User: A leucine on one of the target's helices lies against two helices of a 75-residue minibinder. The target is a hydrogenase maturation protease from Betaproteobacteria.

Target: MVAARILCIGNRFVGGDDFGPRVYDTLAGMERPADVEIVDGGLAGLNLLRFLEDGRPVVFVDAVSGFASIGEITVIDGDTVARQTNGSFGHEAGLPFLLSVLPAVVDNPPPRIRLVGCEGGASDGAVLDAARLSLQLALEAG

Starting binder: SIEEDLRRYFELAIEALRKIREKEKGLDDEAFDKAEKYMEKVYEKVLENREGKTLEELQEILFEEFVEAVLAILN

The two are predicted to dock like this:
Amino acid sequence: MVAARILCIGNRFVGGDDFGPRVYDTLAGMERPADVEIVDGGLAGLNLLRFLEDGRPVVFVDAVSGFASIGEITVIDGDTVARQTNGSFGHEAGLPFLLSVLPAVVDNPPPRIRLVGCEGGASDGAVLDAARLSLQLALEAG
Amino acid sequence: SIEEDLRRYFELAIEALRKIREKEKGLDDEAFDKAEKYMEKVYEKVLENREGKTLEELQEILFEEFVEAVLAILN
Repeated sequence: MVAARILCIGNRFVGGDDFGPRVYDTLAGMERPADVEIVDGGLAGLNLLRFLEDGRPVVFVDAVSGFASIGEITVIDGDTVARQTNGSFGHEAGLPFLLSVLPAVVDNPPPRIRLVGCEGGASDGAVLDAARLSLQLALEAG
Repeated sequence: SIEEDLRRYFELAIEALRKIREKEKGLDDEAFDKAEKYMEKVYEKVLENREGKTLEELQEILFEEFVEAVLAILN
């Protein structure tokens, strides 16, 4: 039974949009509870809905723009993400749209959602810090 | 296959439109009908032009058009 999920978002082959995939690879190599599911989510789209339907907490990991200084890790609440209307998250029609329609497209109340983001290019140290923070947030919610 | 996976993704888009329709009382039923027909046409076009594209590229096209269709209804 999954207690929480970490969904890593981005394009592995595009510099500046590979933060999520790098965090995914880091998490995959870490010890973690078996009930915390780590997902390589690719680009945010309808493929993610199945991970958002059971009410379990979700931590997204994605590159951000306009939230912090270059290279900094930030935690953004899901409601704040849903209110964004520009390209703050690496894709024009990605995560903000999905989260904004989530209450309408899933039958259960939406899960608790937070996002761990990195502004601009992330160092290996920032990637490791984001992986640890994402896991910490997932465990606290579970 | 790519065709099967693309059809499943299209079905997710249609199911999402229908759920939005059920939850958004008082909105224009004609607009939702048009959006479904539009997405059907987009799906057919994406299938027809699938050669040389990955499943991810095809799904991205469908998602972007789905987003535009929903925004046109809600705005």

How do they meet?

Reply: That leucine, target Leu46, touches binder Tyr9 and Leu12 from helix 1, and Phe63 and Phe66 from helix 3. Helix 1 also reaches target Val105, while helix 3 covers target Phe97. Every structure and binding effect here comes from computation, not measurement.

User: The first round is K19E+E60M+V70I. Binder Lys19 hydrogen-bonds to target Val105's backbone, Glu60 grazes target Leu43, and Val70 touches target Phe97. What happens?

Reply: Predicted affinity falls sharply, and no reliable pose emerges. Reversing Lys19's charge may contribute, but the mutations cannot be separated.

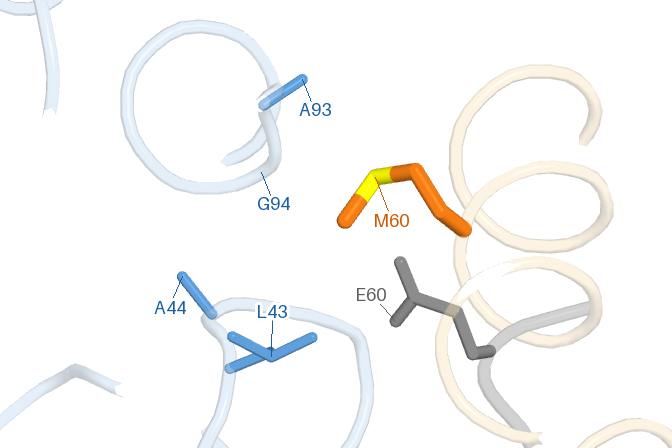
E60M near target Leu43 and Ala93, with the old side chain gray, the new one orange and target residues blue. These views use one predicted model apiece and draw its polar contacts as dashes; the text goes by what most predictions agree on, which may be fewer bonds.

User: And L12I+K19E+F66H? Besides Lys19, this changes two binder residues touching target Leu46.

Reply: It ranks far worse, with no dependable pose. Histidine may be too polar for this patch, though K19E could also be responsible.

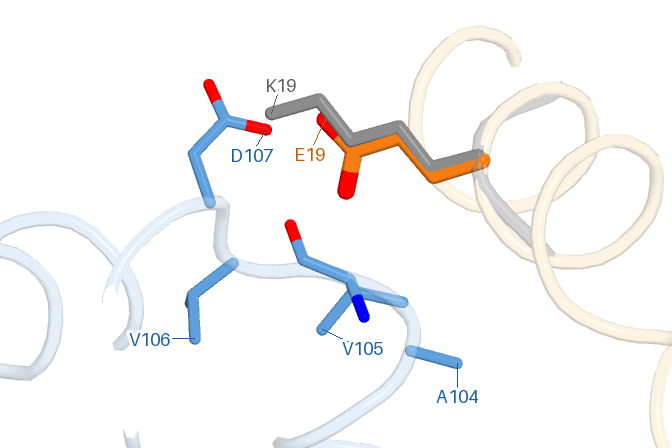
K19E overlaid on the earlier pose, near target Val105 and Asp107.

User: Y9L+K19N+F63L replaces Lys19 and two binder rings resting against target Leu46. How does it fare?

Reply: It is a much poorer predicted binder and cannot be placed reliably. The smaller side chains may leave gaps.

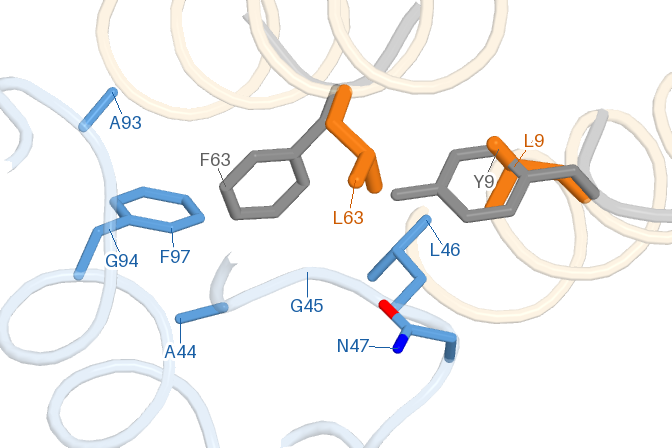
Y9L+F63L overlaid on the earlier pose, around target Leu46.

User: What about Y9Q alone? Binder Tyr9 both touches target Leu46 and hydrogen-bonds to its backbone.

Reply: That is expected to hurt. Gln9 only brushes the leucine and loses the bond, suggesting that tyrosine's reach and ring matter.

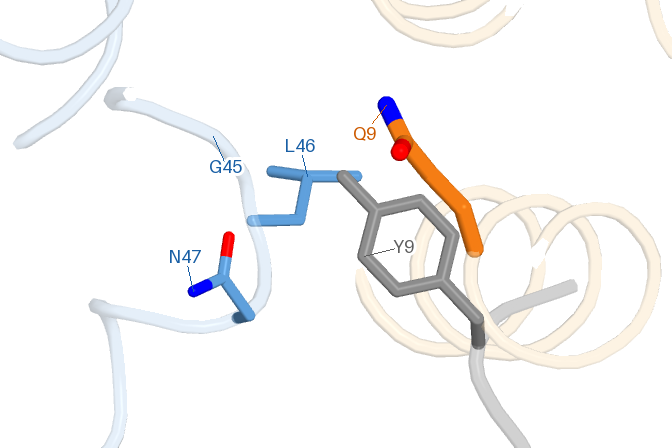
Y9Q beside target Leu46 and Asn47.

User: Next is L12K+V67I+V70I. Binder Leu12 touches target Leu46, both valines touch target Phe97, and Val67 also meets target Ala93.

Reply: The ranking is about level, so the start remains the incumbent. Lys12 keeps its contact and hydrogen-bonds to target Asn47. Both isoleucines meet Phe97, but binder Leu71 leaves it, so gains and losses may cancel.

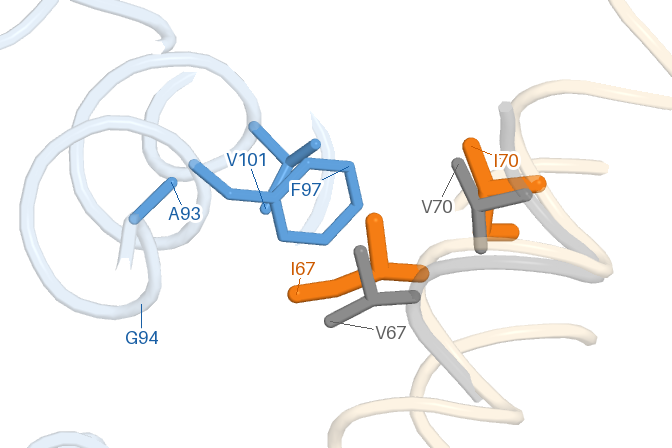
V67I+V70I near target Ala93 and Phe97.

User: Does Y9L+F63L, replacing the rings at target Leu46 while keeping binder Lys19, help or hurt?

Reply: It is expected to hurt badly, and no trustworthy pose results. This pair suffices without K19N, probably because leucines supply neither broad rings nor tyrosine's hydrogen bond.

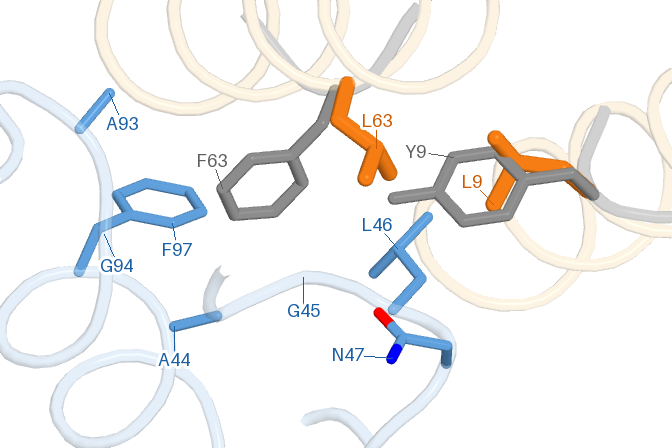
Y9L+F63L overlaid on the earlier pose, near target Gly45, Leu46 and Ala93.

User: In L12K+K23S+L71M, the old residues touch target Leu46, Ala104 and Phe97 respectively, and Lys23 bonds to target Pro103's backbone. The result?

Reply: Predicted affinity hardly moves. Ser23 and Met71 keep their packing partners, the backbone bond goes, and Lys12 merely grazes Leu46. These positions seem tolerant.

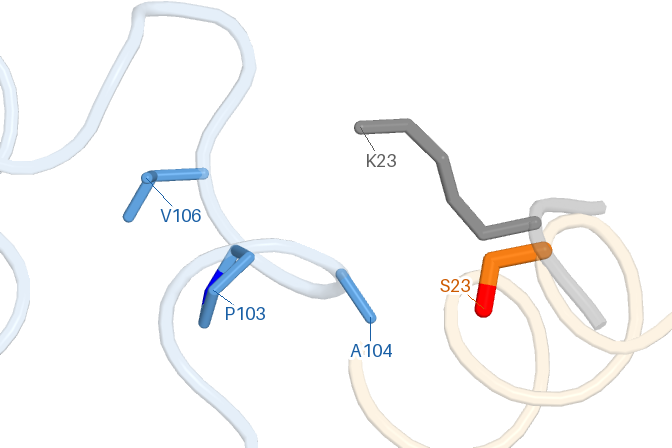
K23S near target Pro103 and Ala104.

User: How about Y9W+K19R+L71K, at binder positions touching target Leu46, Val105 and Phe97?

Reply: It ranks far worse and lacks a credible pose. Tryptophan may crowd its site, or lysine may suit Phe97 poorly, but no single cause is isolated.

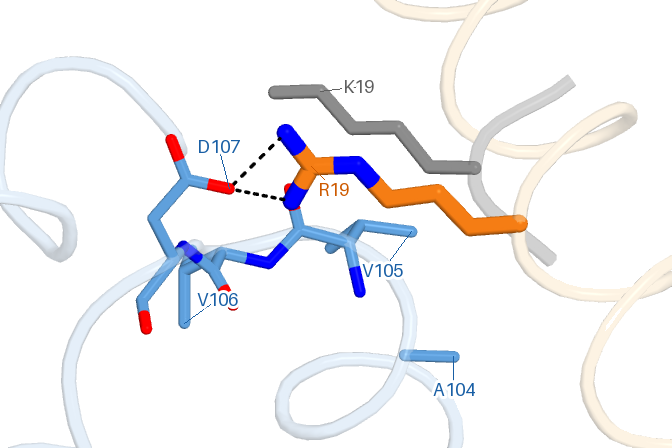
K19R near target Val105 and Asp107.

User: E24M changes a binder loop residue with no lasting target contact. What follows?

Reply: Predicted affinity rises, making this the incumbent. Met24 reaches target Ala104, probably extending the nonpolar interface with its flexible side chain. Elsewhere, binder Glu56 meets target Leu43, and binder Phe63 meets target Gly94.

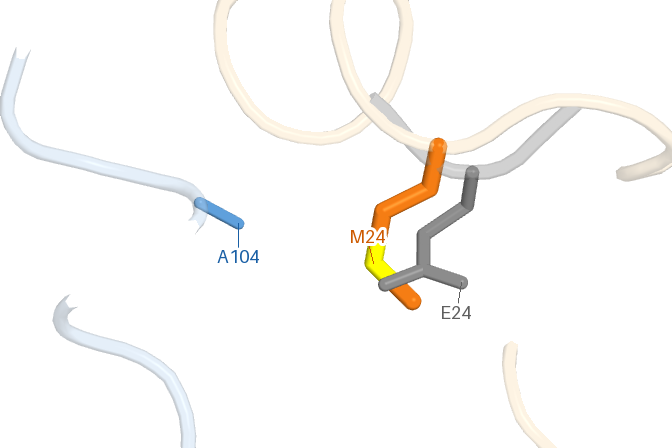
E24M beside target Ala104.

User: On that background comes L12K+E60Q. Binder Leu12 touches target Leu46, while Glu60 skims target Leu43.

Reply: It ranks about the same and is not kept. Gln60 settles against Leu43 and Lys12 bonds to target Asn47, but binder Phe63 loses target Gly94, perhaps offsetting them.

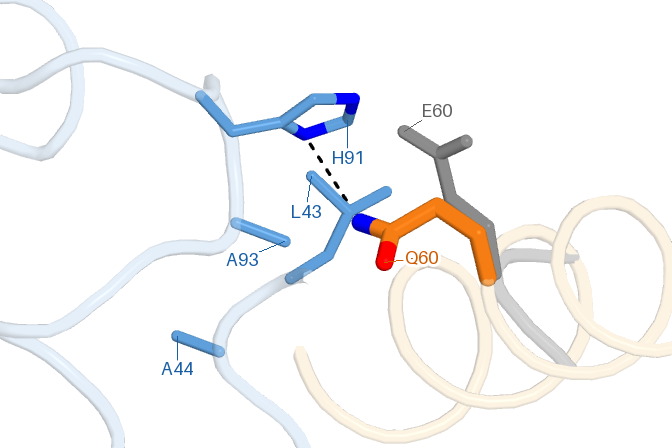
E60Q near target Leu43 and Ala44.

User: What of Q59E+F63Y? Binder Gln59 has no stable partner, and Phe63 lies against target Gly45, Leu46 and Gly94.

Reply: This is a better predicted binder, and both mutations carry forward. Tyr63 adds contact with target Ala44 and hydrogen bonds to the backbones of target Gly94 and Leu98. Those bonds may help, but so may Glu59's charge, despite its lack of steady contact.

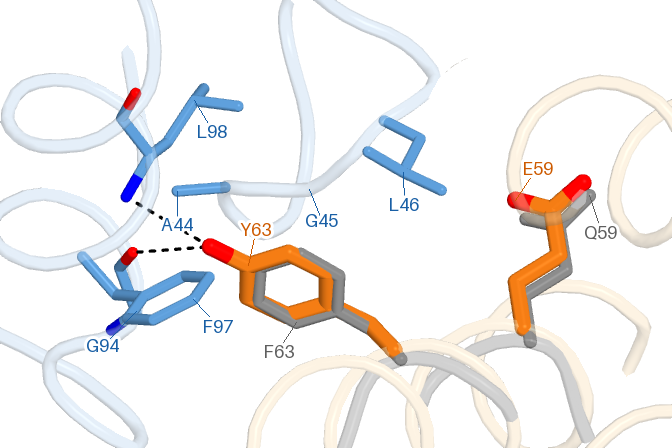
Q59E+F63Y with target Leu46, Gly94 and Leu98.

User: Then A16E+K23L+Y63W. Binder Ala16 touches target Val105, Lys23 now bonds to target Val106's backbone, and Tyr63 makes the bonds just described.

Reply: Predicted affinity falls steeply, leaving the pose uncertain. Tryptophan may be too bulky, and glutamate would put charge against a nonpolar surface.

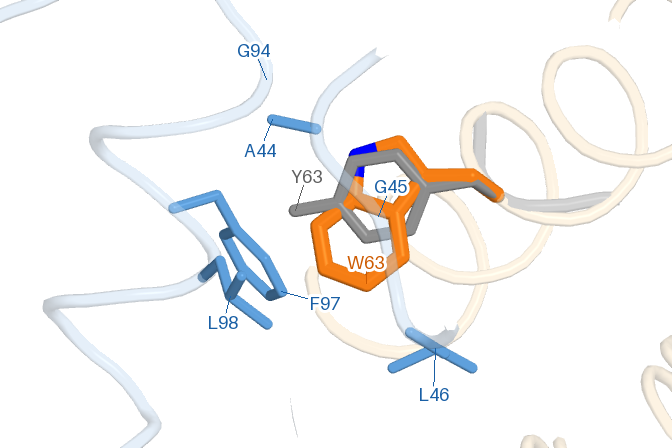
Y63W overlaid on the earlier pose, near target Gly94 and Leu98.

User: And K23N+E60Q+V67R? The incumbent's residues there touch target Ala104, Leu43 and Phe97 respectively.

Reply: It ranks better and becomes the incumbent. All three contacts persist, Asn23 bonds to the backbone of target Ala104 instead of Val106, and binder Tyr63 gains Phe97. The shorter amide may fit better while arginine's hydrocarbon stem stands in for valine, but the credit is shared.

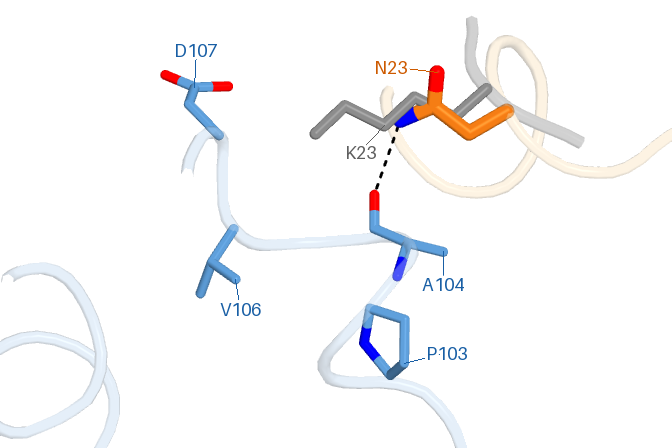
K23N near target Ala104 and Val106.

User: L12M+A13G+A16P alters binder helix 1, where Leu12 touches target Leu46, Ala13 grazes it, and Ala16 brushes target Val105. What is predicted?

Reply: The design ranks far worse, without a reliable pose. Glycine and proline both tend to destabilize helices, which is a plausible cause.

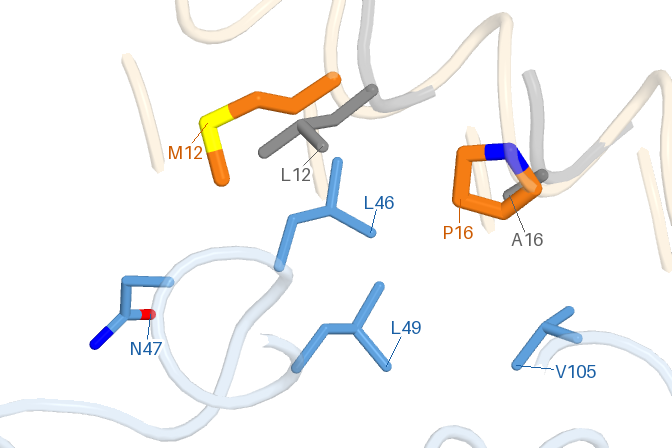
L12M+A16P near target Leu46 and Val105.

User: L12K+A13V+E68K changes the same two neighbours of target Leu46, plus binder Glu68, which has no regular contact. How does it rank?

Reply: Better, and all three mutations join the incumbent. Binder Val13 and Ala16 now press against Leu46 and Lys12 bonds to target Asn47, although binder Lys19 loses a salt bridge to target Asp107. Earlier rounds containing L12K are neutral, so valine's added bulk is a plausible but unproven explanation.

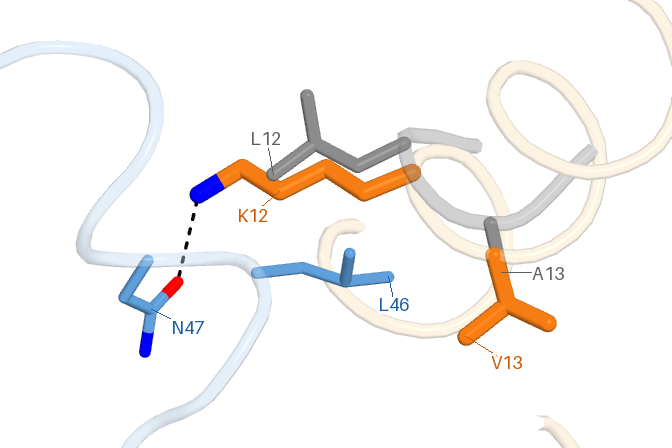
L12K+A13V beside target Leu46 and Asn47.

User: What about L6V+Y63F? Binder Leu6 has no steady contact, while Tyr63 still bonds to target Gly94 and Leu98.

Reply: Predicted affinity is essentially unchanged, and the incumbent stays. Phe63 loses those bonds but keeps the packing and adds target Ala44, and the salt bridge returns. The ring may matter more than the hydroxyl.

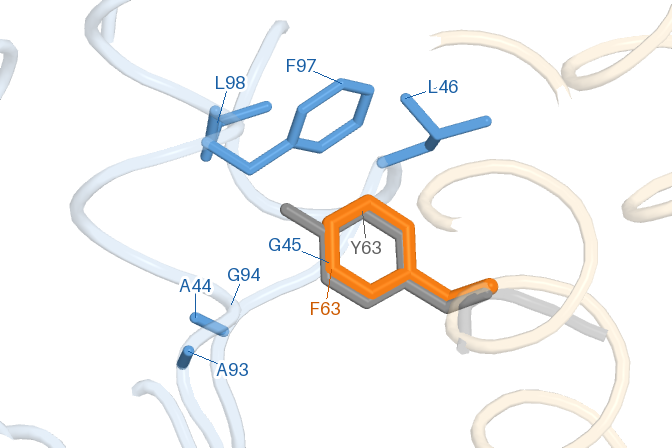
Y63F near target Gly94, Phe97 and Leu98.

User: And R7Y+E57Q+Y63F, which pairs that hydroxyl's removal with changes at two binder positions lacking stable contacts?

Reply: It also ranks level and is not adopted. Phe63 packs the same way, and neither Tyr7 nor Gln57 engages the target, again suggesting that the hydroxyl is dispensable here.

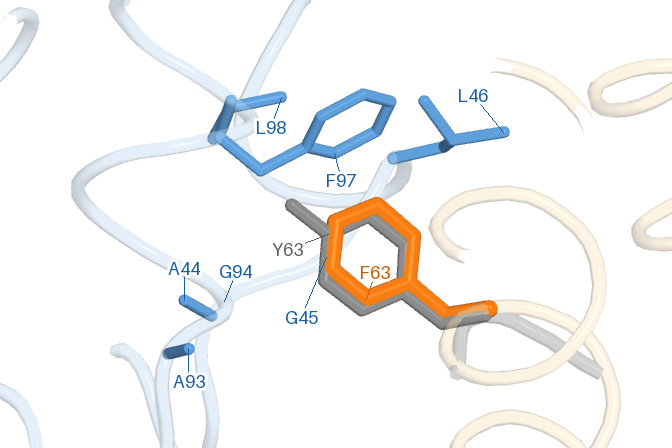
Y63F near target Ala44, Leu46 and Phe97.

User: Which design is best overall, and what does this target want?

Reply: The best carries L12K+A13V+K23N+E24M+Q59E+E60Q+F63Y+V67R+E68K. It ranks far better than the start, with a confidently modelled interface.

Final binder: SIEEDLRRYFEKVIEALRKIRENMKGLDDEAFDKAEKYMEKVYEKVLENREGKTLEELEQILYEEFRKAVLAILN

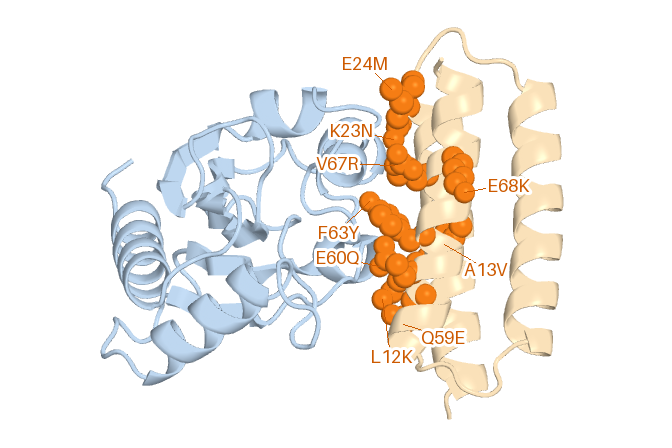
The final complex, with the target pale blue, the binder pale orange and mutated side chains as orange spheres.

The predictions favor surrounding target Leu46 with binder Tyr9, Phe66, tyrosine or phenylalanine at 63, and small nonpolar residues at 13 and 16. Binder helix 3 covers target Phe97, with some latitude at 67, 70 and 71. Binder Lys19 and Ile20 hold target Val105, and Met24, the one isolated gain, extends the packing at target Ala104.

Polar groups appear to suit the rim, where binder Lys12 and Glu59 bond to target Asn47, and binder Lys19, Asn23 and Glu56 to the target's backbone. The predictions disfavor glutamine at 9 and leucines at both 9 and 63. On the weaker evidence of combined mutations, they also argue against tryptophan at either position, replacing Lys19 or Phe66, charge at 16, and helix breakers in helix 1.